# Editing an antibody Fv against LSm5

The target was U6 snRNA-associated Sm-like protein LSm5 from Alveolata.

Target sequence: MASISAAPSYLPLALIDKCIGSRIWVIMKGDKEIVGTLRGFDDYVNMVMDDVREYTFTPQGKKITHLESILLNGNNITMLAASALGG

Starting Fv, numbered sequentially along each chain (H: heavy, L: light; unprefixed residues are the target's): VH: QVQLVQSGAEVKKPGSSVKVSCKASGGTFSNYGVGWVRQAPGQGLEWVGSVDLIYGTTNYARKFQGRVTITADKSSNIAYMELTSLRFEDTAVYYCARGQAVIDISTLKPLFPPFEVWGQGTTVTVSS VL: QSALTQPPSASGSPGQSVTISCTGTYNDDGKNNLVSWYQQHAGKVPKLMIFERSAHGSGVPDRFSGSKSGNTASLTVSGLQAEDEADYYCSSFDINTDIHVFGGGTKLTVL

Structure prediction before any mutation:
């Protein structure tokens, strides 16, 4: 059982871990995107973020809402974009 | 801030090969993707191919499959695109671009869809 | 691999809003691809303006925005300014194949 099959995949959560303390861009299911500082996440990618800008996209244009802190449910997250992954 | 600096202009004959380099300075290619996009005179942008620097995976546009090889070296921060069997219609400016990392949360797969940083371009002219 | 269709040109007066369409964003399985928008001034290198719906990178004003509806993505430039005169390209990215496709480009003229 020390046998590692073709693709040990422990790296993807480590990539998100590198973003703690950095600004990240989170694409949600539906019409919202979230930009804020990632403070932490769990194995289900539930996230705590600070200094948040929430973009809501409507047929009439986009709306920007500012929030001090949020908890994002991982089930509602589609994509995460982060400039901190490479430096 | 990262800058991408490409090798100089090339004049090549039909049937020959060209290898264009792209060096990252003030930053790195590690944990990013590198794409190559070309633009023929007076024409639009055309994706040639990409390599990711996490898994080393390459992907090429079908049009270039078999004629293009894209490589990158994490330690030197240099990426390369080699295009073989050159034709007159390969005359274009060839851009390298660093792909912003995007993580698909459902699969935890790193993706590199937007090209955030672009090199200055390398003009490749194919003439007899 | 899907083709992306953009109108060849668009125009507007200063202060107006202009929308540029990009059709063909579904992949072969009917899933919507990720969309990016690039601006290219004459003689210059392309610049990423929008990933999906929002401006990315420094220096991109919030008056640039993206939208997606069905098989079509759109770039909207509000508060049009003279410096917005440029070529605009959409691109799609298939998350399953990692294939990129660019649209043919739209020349935006500010009247």
């Amino acid at each position: 059982m020390a046998s590692i099959s073709a693709a040990p995949s422990y790296l993807p959560l480590a990539l998100i871990d590198k973003c703690i303390g950095s600004r990240i861009w989170v694409i949600m299911k539906g019409d919202k995107e979230i930009v804020g500082t990632l403070r932490g996440f769990d194995d289900y990618v539930n996230m705590v973020m600070d200094d948040v800008r929430e973009y809501t996209f409507t047929p009439q244009g986009k709306k920007i809402t500012h929030l001090e802190s949020i908890l994002l449910n991982g089930n509602n997250i589609t994509m995460l974009a982060a400039s901190a992954l490479g430096g | 801030q990262v800058q991408l600096v490409q090798s100089g202009a090339e004049v090549k004959k039909p049937g020959s090969s060209v290898k264009v380099s792209c060096k990252a300075s003030g930053g790195t290619f590690s944990n990013y993707g590198v794409g190559w996009v070309r633009q023929a005179p007076g024409q639009g942008l055309e994706w040639v191919g990409s390599v990711d620097l996490i898994y080393g995976t390459t992907n090429y546009a079908r049009k270039f499959q078999g004629r293009v090889t894209i490589t990158a070296d994490k330690s030197s921060n240099i990426a390369y695109m080699e295009l073989t069997s050159l034709r007159f219609e390969d005359t274009a400016v060839y851009y390298c671009a660093r792909g912003q990392a995007v993580i698909d949360i459902s699969t935890l797969k790193p993706l590199f869809p937007p090209f955030e940083v672009w090199g200055q371009g390398t003009t490749v002219t194919v003439s007899s | 691999q899907s083709a992306l269709t953009q109108p060849p040109s668009a125009s507007g007066s200063p202060g107006q809003s202009v929308t540029i369409s990009c059709t063909g964003t579904y992949n072969d399985d009917g899933k919507n691809n990720l969309v990016s928008w690039y601006q290219q001034h004459a003689g210059k290198v392309p610049k990423l303006m929008i990933f999906e719906r929002s401006a990315h990178g420094s220096g991109v004003p919030d008056r640039f925005s993206g939208s997606k509806s069905g098989n079509t993505a759109s770039l909207t430039v509000s508060g049009l300014q003279a410096e917005d005169e440029a070529d605009y390209y959409c691109s799609s990215f298939d998350i399953n194949t990692d294939i990129h496709v660019f649209g043919g480009g739209t020349k935006l003229t500010v009247l």

All structures and changes in binding described here were computed, and none was measured.

## Candidate 1: H:N31Y

H:N31Y was predicted to be neutral. In CDR-H1, H:Asn31 had only grazed target Leu15, Lys18, Leu85 and Gly86. The larger tyrosine rested against Leu15, Lys18 and Leu85, but H:Leu111 lost contact with Met79, perhaps cancelling the gain. The starting design remained the reference.

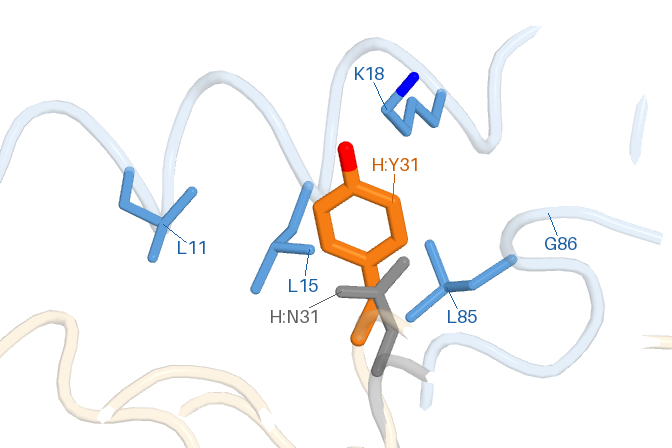
H:N31Y near target Leu15, Lys18 and Leu85, with the old side chain gray, the new one orange and target residues blue. Only one of the repeated predictions is pictured each time, with dashes for its possible hydrogen bonds; the description keeps to bonds found in a majority of the models.

## Candidate 2: H:P110L + L:S54G

With H:P110L + L:S54G, the modelled interaction got stronger. Leucine at H:110, in CDR-H3, kept the proline's contact with Leu15 on a target helix. In CDR-L2, L:Ser54 had touched Trp25 and hydrogen-bonded to Glu33; glycine gave up the Trp25 contact and bonded to Glu33 through its backbone. Elsewhere H:Ile103 reached Pro12, while H:Ile54 left Leu15 and H:Ala101 lost its backbone bond to Ala82.

Leucine may fit the nonpolar helix surface better, or glycine may ease the loop's approach to the strand, but neither edit was tested alone. Both entered the reference.

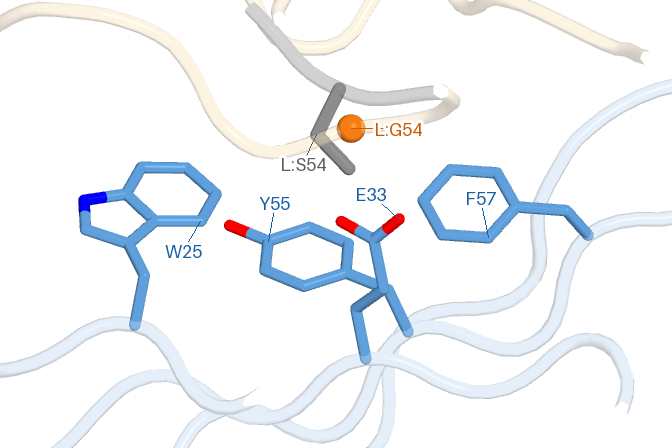
L:S54G with target Trp25, Glu33, Tyr55 and Phe57.

## Candidate 3: H:I105V + H:L108T

H:I105V + H:L108T ranked far lower. In CDR-H3, H:Ile105 had nestled against Val45, Ile77, Thr78 and Met79 and formed a backbone hydrogen bond with Thr78. The shorter valine retained only Ile77. Threonine at H:108 met Pro12, which leucine had merely brushed.

The pose shifted, and although L:Arg53 gained a salt bridge to Glu33, L:Glu52 came close to that same negative charge. Loosening of the H:105 anchor was a plausible cause, though the edits could not be separated. Neither was kept.

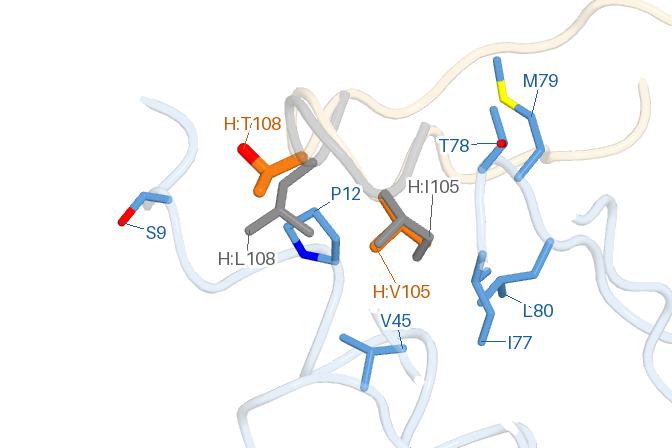
H:I105V + H:L108T with target Pro12, Val45, Ile77, Thr78 and Met79.

## Candidate 4: H:Y32N

H:Y32N was predicted to be strongly deleterious. H:Tyr32 in CDR-H1 had hydrogen-bonded to the Ser83 backbone and lain against Gly86, whereas asparagine made no lasting contact. The binder shifted, gaining contacts at Leu15 and Lys18 but pulling H:Ala101 off Leu85 and H:Val102 off Met79. The penalty may have reflected this wider rearrangement more than the lost bond. Tyrosine was retained.

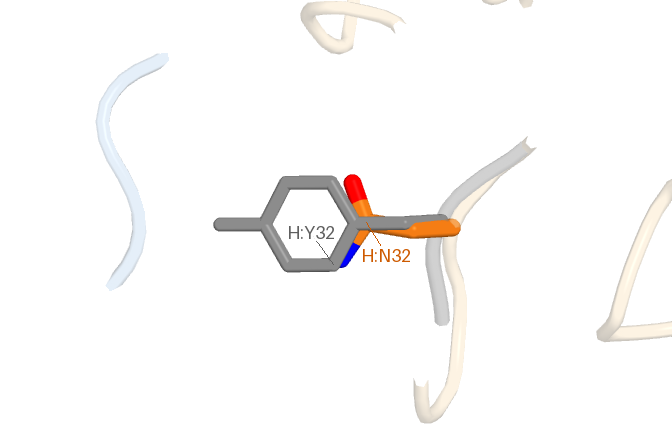
H:Y32N with the old binder superposed on the new pose and no target residue near enough to draw.

## Candidate 5: L:R53S

The modelled interaction got much weaker with L:R53S. Serine preserved this CDR-L2 position's backbone bond to Glu33 and its contact with Phe57, and even added a hydrogen bond to Glu33. Yet the pose moved, separating H:Asn31 and H:Tyr32 from Gly86 and H:Ile103 from Pro12. The local contacts did not explain the result, though a long, positive side chain may be useful near acidic Glu33. The edit was dropped.

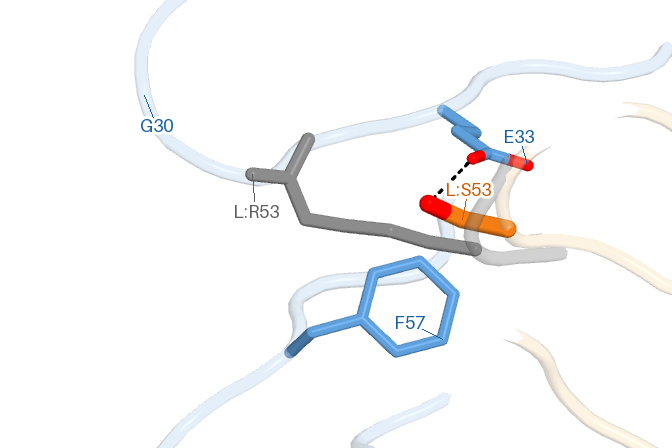
L:R53S with target Gly30, Glu33 and Phe57.

## Candidate 6: L:F51L

L:F51L ranked well below the reference, a large drop. The framework residue L:Phe51 had sat against Ile27 on a target strand, and leucine only skimmed Ile27, Glu33 and Ala81. Heavy-chain contacts around residues 82 to 86 of the target were also reshuffled. Leucine is hydrophobic too, so the flat ring's reach and shape probably mattered. Phenylalanine stayed.

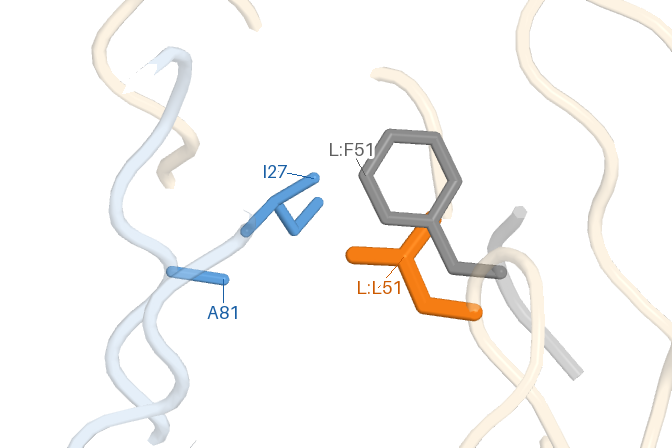
L:F51L with target Ile27 and Ala81.

## Candidate 7: H:Y32V + H:I103V

A large loss was predicted for H:Y32V + H:I103V. Valine at H:32 lost tyrosine's contacts with Ser83 and Gly86. In CDR-H3, H:Ile103 had touched Pro12, Ile16 and Leu85 while pairing its backbone with Leu80. In the shifted pose, valine paired with Trp25 and Ile27 instead, on a different strand. Either smaller side chain could have unseated the loop, and both edits were discarded.

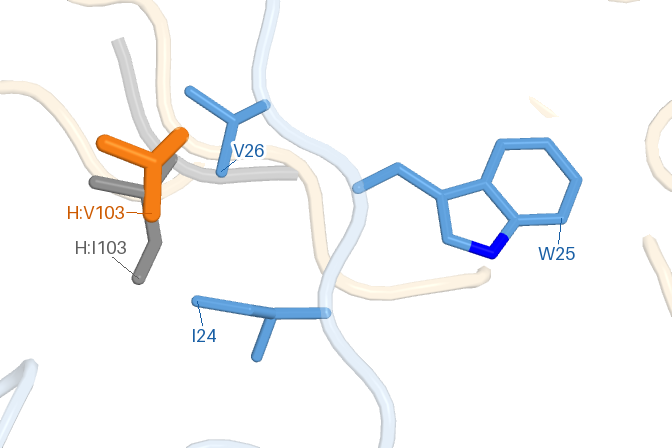
H:I103V with target Ile24, Trp25 and Val26, the old binder superposed on the new pose.

## Candidate 8: L:R53K

L:R53K was predicted to be beneficial. Lysine kept arginine's backbone bond to Glu33 and contact with Phe57, and added a hydrogen bond to the Gly30 backbone. H:Ala101 regained its bond to Ala82, L:His56 bonded to Glu33 and L:Asp62 formed a salt bridge with Lys62, although H:Asp104 left Met79.

Unlike serine, lysine preserved length and charge, and its compact tip may have suited the Gly30 loop better than arginine's broad one. This candidate became the reference.

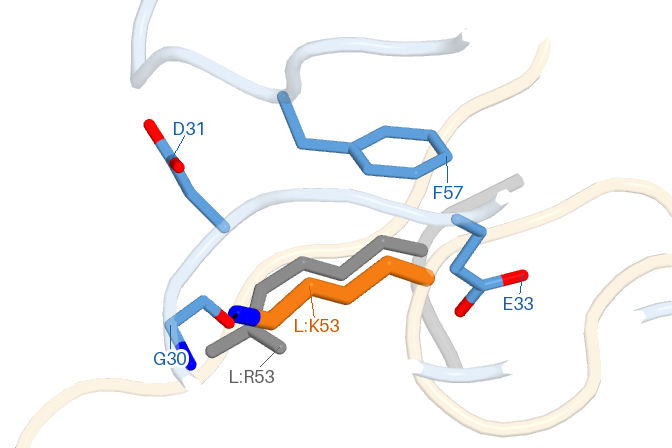
L:R53K with target Gly30, Asp31, Glu33 and Phe57.

## Candidate 9: H:A101V + H:I103P

H:A101V + H:I103P ranked far lower, and the complex could not be placed reliably. In the reference, these CDR-H3 residues had paired their backbones with Ala82 and Leu80, and H:Ile103 had also touched Pro12 and Ile16. Proline lacks an amide hydrogen and restricts the backbone, so it may have broken this strand-like pairing; the bulkier valine may also have interfered. Neither was carried forward.

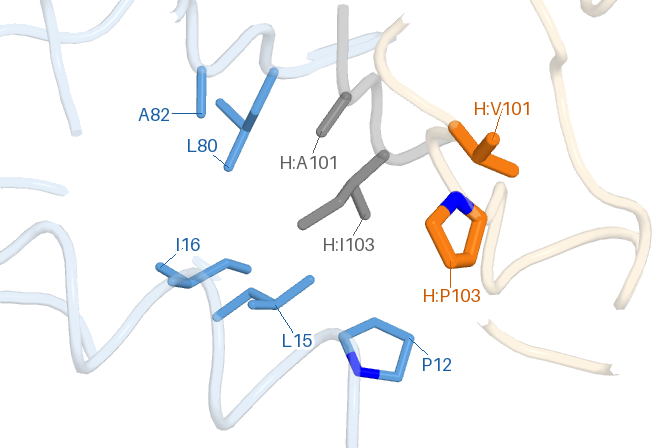
H:A101V + H:I103P laid onto the earlier pose, with target Pro12, Leu15, Ile16, Leu80 and Ala82.

## Candidate 10: H:L108M

H:L108M made the modelled interaction stronger. H:Leu108 had been at the edge of contact with Pro12 and Leu13, while methionine settled against Leu13. Its longer, flexible, nonpolar side chain probably bridged a gap to the helix that branched leucine could not. The edit joined the reference.

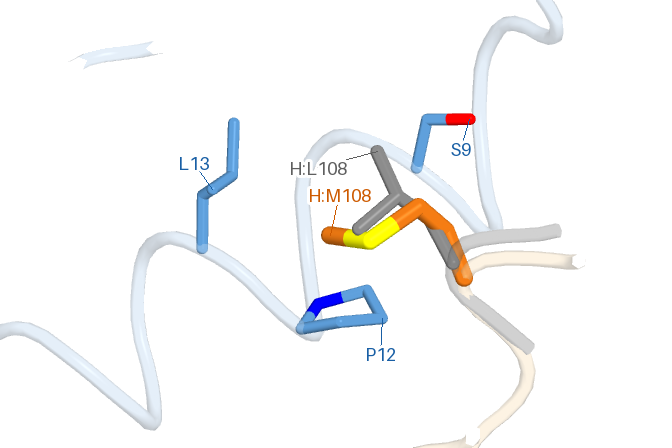
H:L108M with target Ser9, Pro12 and Leu13.

## Candidate 11: H:L110D

H:L110D was strongly deleterious in the prediction. Leucine had covered Leu15, but aspartate held no stable contact, and the binder adopted a different pose. Burying a carboxylate against a hydrocarbon surface costs hydration without supplying a partner, which likely disfavored the original arrangement. The reference was unchanged.

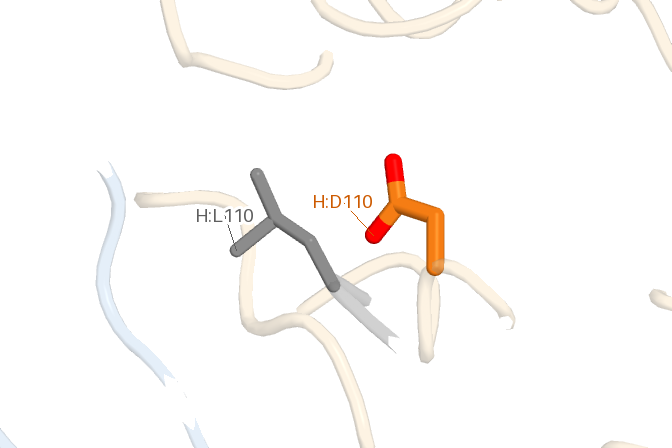
H:L110D with the old binder superposed on the new pose and no target residue within drawing range.

## Candidate 12: L:A55P

L:A55P ranked level with the reference. In CDR-L2, alanine had lightly touched Trp25 and Lys62, and proline lay against the target's Trp25 and Tyr55 rings. L:Asp62 gained contacts with target Arg53 and Tyr55, but L:Phe51 left Met79 and L:Lys53 lost its bond to Gly30. Gains and losses appeared to balance, and alanine stayed.

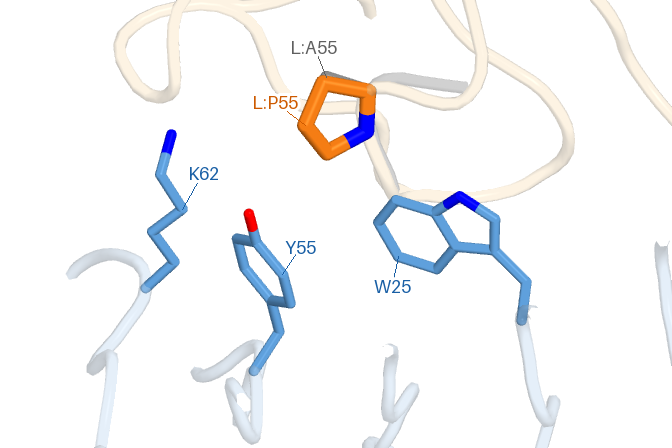
L:A55P with target Trp25, Tyr55 and Lys62.

## Candidate 13: L:F93Y

L:F93Y left the modelled interaction essentially unchanged. Neither ring at this CDR-L3 position made persistent contact with the target, so the added hydroxyl presumably had little to act on. A salt bridge appeared between L:Asp62 and target Arg53 without evident benefit. The edit was not kept.

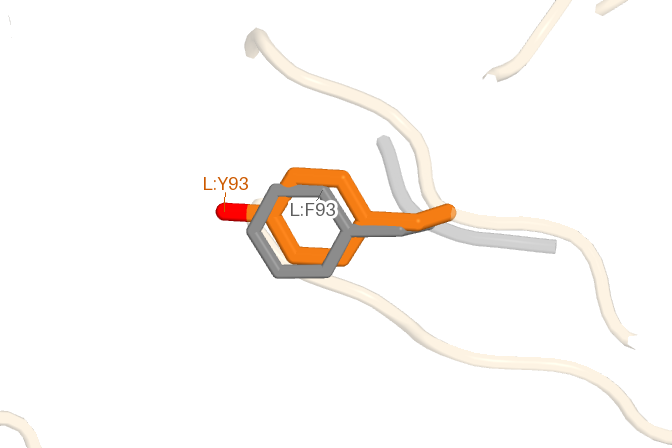
L:F93Y, with no target residue close enough to show.

## Candidate 14: L:A55V

The modelled interaction got weaker with L:A55V. Alanine had brushed Trp25 and Lys62, and valine brushed only Trp25. This small difference hardly explained the drop. Since proline had been tolerated, valine's branched shape may have suited the loop poorly. It was set aside.

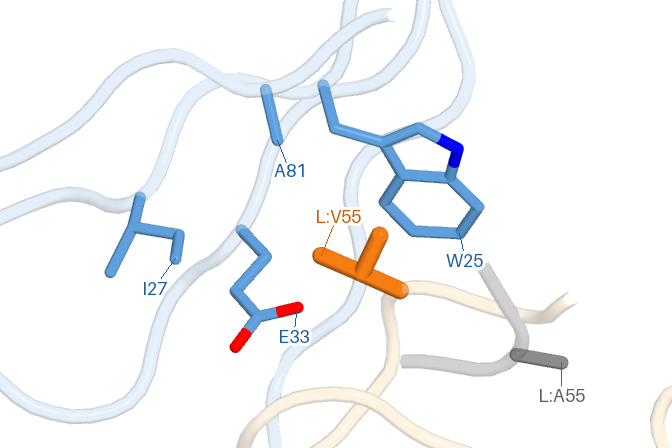
L:A55V with target Trp25, Ile27, Glu33 and Ala81, the old binder superposed on the new pose.

## Candidate 15: H:L110Q

H:L110Q ranked lower. Glutamine replaced leucine's firm contact with Leu15 by glancing ones with Leu15, Leu85 and Gly86. The penalty was smaller than for aspartate, consistent with a nonpolar site that accepts a neutral amide more readily than a charge. Leucine remained.

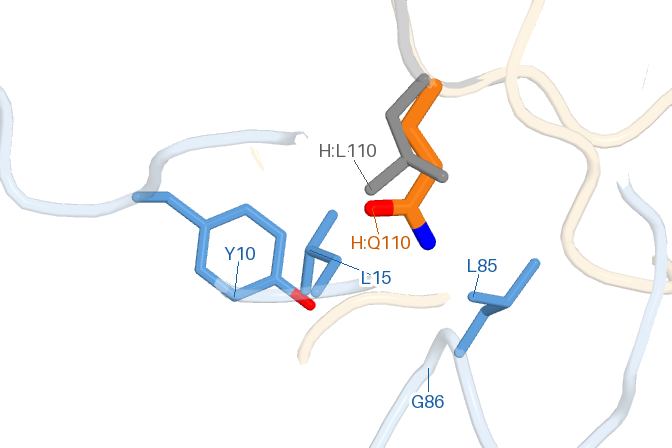
H:L110Q with target Tyr10, Leu15, Leu85 and Gly86.

## Candidate 16: H:Y32T

H:Y32T was predicted to be neutral. Threonine lost tyrosine's bond to the Ser83 backbone and made no regular contact of its own. L:Phe51 left Met79, and L:Asp62 paired with target Arg53.

The Ser83 bond therefore seemed dispensable here. Asparagine had been tried on an earlier reference and had moved the pose, so either the side chain or the intervening edits could account for the contrast. The reference kept tyrosine.

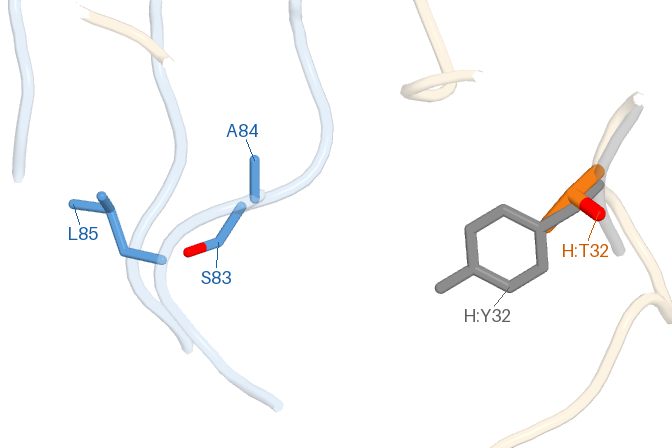
H:Y32T with target Ser83, Ala84 and Leu85.

## Candidate 17: L:F51Y

With L:F51Y, the modelled interaction got much weaker. Phenylalanine had contacted Ile27 and Met79, whereas tyrosine contacted Ile27 and Trp25. Hydrogen bonds from H:Ala101 to Ala82, L:Lys53 to Gly30 and L:His56 to Glu33 disappeared. Together with leucine's result, this suggested a snug nonpolar site that needs a ring but has no room for a hydroxyl. The edit was not adopted.

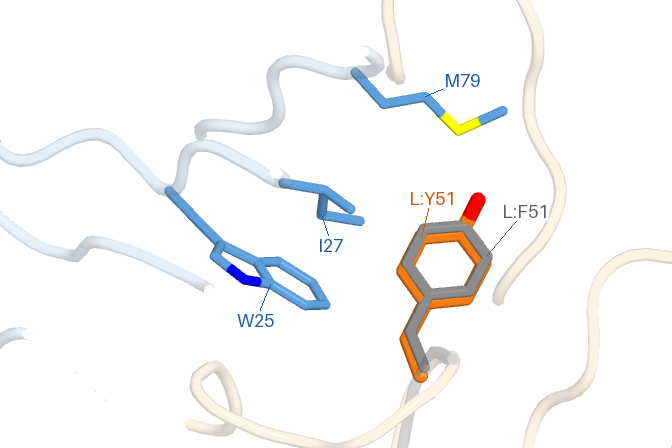
L:F51Y with target Trp25, Ile27 and Met79.

## Candidate 18: H:R98S + H:L110S

H:R98S + H:L110S ranked far lower. At the base of CDR-H3, H:Arg98 had just reached Ser83, and serine lost even that. Serine at H:110 only grazed Pro12 and Leu15. The pose shifted, taking H:Tyr32 from Ser83, H:Ala101 from Leu85 and L:Phe51 from Met79. The result matched the other polar replacements at H:110, but losing arginine may have contributed. Both edits were dropped.

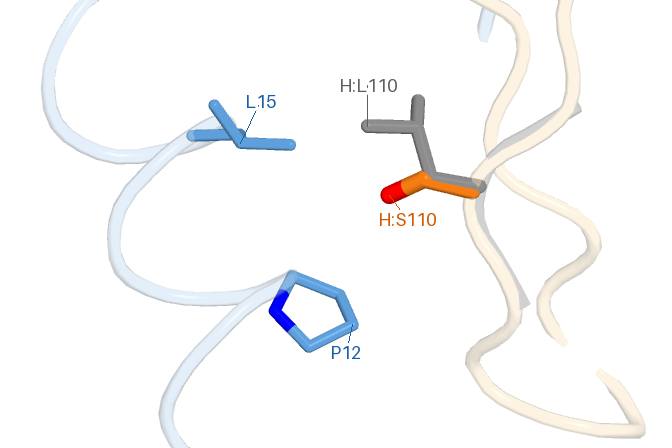
H:L110S with target Pro12 and Leu15.

## The resulting design

Candidate 10 was the best overall, carrying H:L108M + H:P110L + L:R53K + L:S54G. It ranked far above the start, with a confidently predicted interface.

Final sequence: VH: QVQLVQSGAEVKKPGSSVKVSCKASGGTFSNYGVGWVRQAPGQGLEWVGSVDLIYGTTNYARKFQGRVTITADKSSNIAYMELTSLRFEDTAVYYCARGQAVIDISTMKLLFPPFEVWGQGTTVTVSS VL: QSALTQPPSASGSPGQSVTISCTGTYNDDGKNNLVSWYQQHAGKVPKLMIFEKGAHGSGVPDRFSGSKSGNTASLTVSGLQAEDEADYYCSSFDINTDIHVFGGGTKLTVL

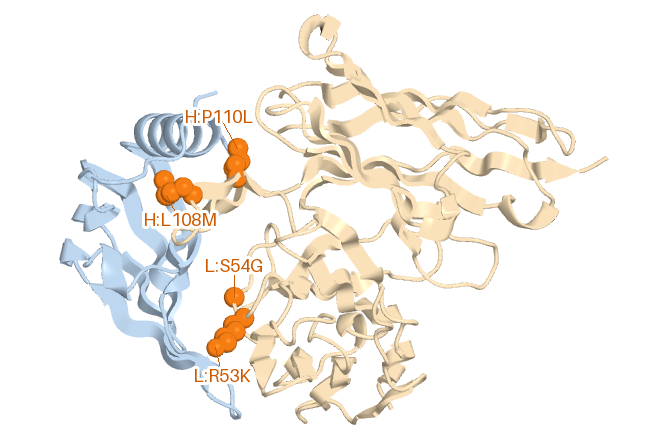
The final complex, with the target pale blue, the binder pale orange and side chains that differ from the start as orange spheres.

## What the predictions favor against LSm5

The predictions favored a CDR-H3 running along the target's strand, with H:Ala101, H:Ile103 and H:Ile105 pairing their backbones with Ala82, Leu80 and Thr78, and H:Val102 covering Met79 and Ala81. Proline or shortened side chains in this stretch accompanied large predicted losses, though always in paired edits. The neighboring helix called for nonpolar side chains: H:Ile103 against Pro12 and Ile16, H:Met108 against Leu13, and H:Leu110 against Leu15.

On the light chain, the models preferred phenylalanine at L:51 against Ile27 and Met79. A long, positive residue suited L:53, best of all lysine, which in the final model reached the Gly30 backbone and formed a salt bridge with Asp31. L:Gly54 and L:His56 bonded to Glu33, and framework L:Asp62 paired with Lys62.

The changes to avoid, by these predictions, were polar or charged residues at H:110, leucine or tyrosine at L:51, serine at L:53, valine at L:55 and asparagine at H:32. Extra contacts at the rim, as at H:31 or L:55, brought no predicted gain when others were lost in exchange.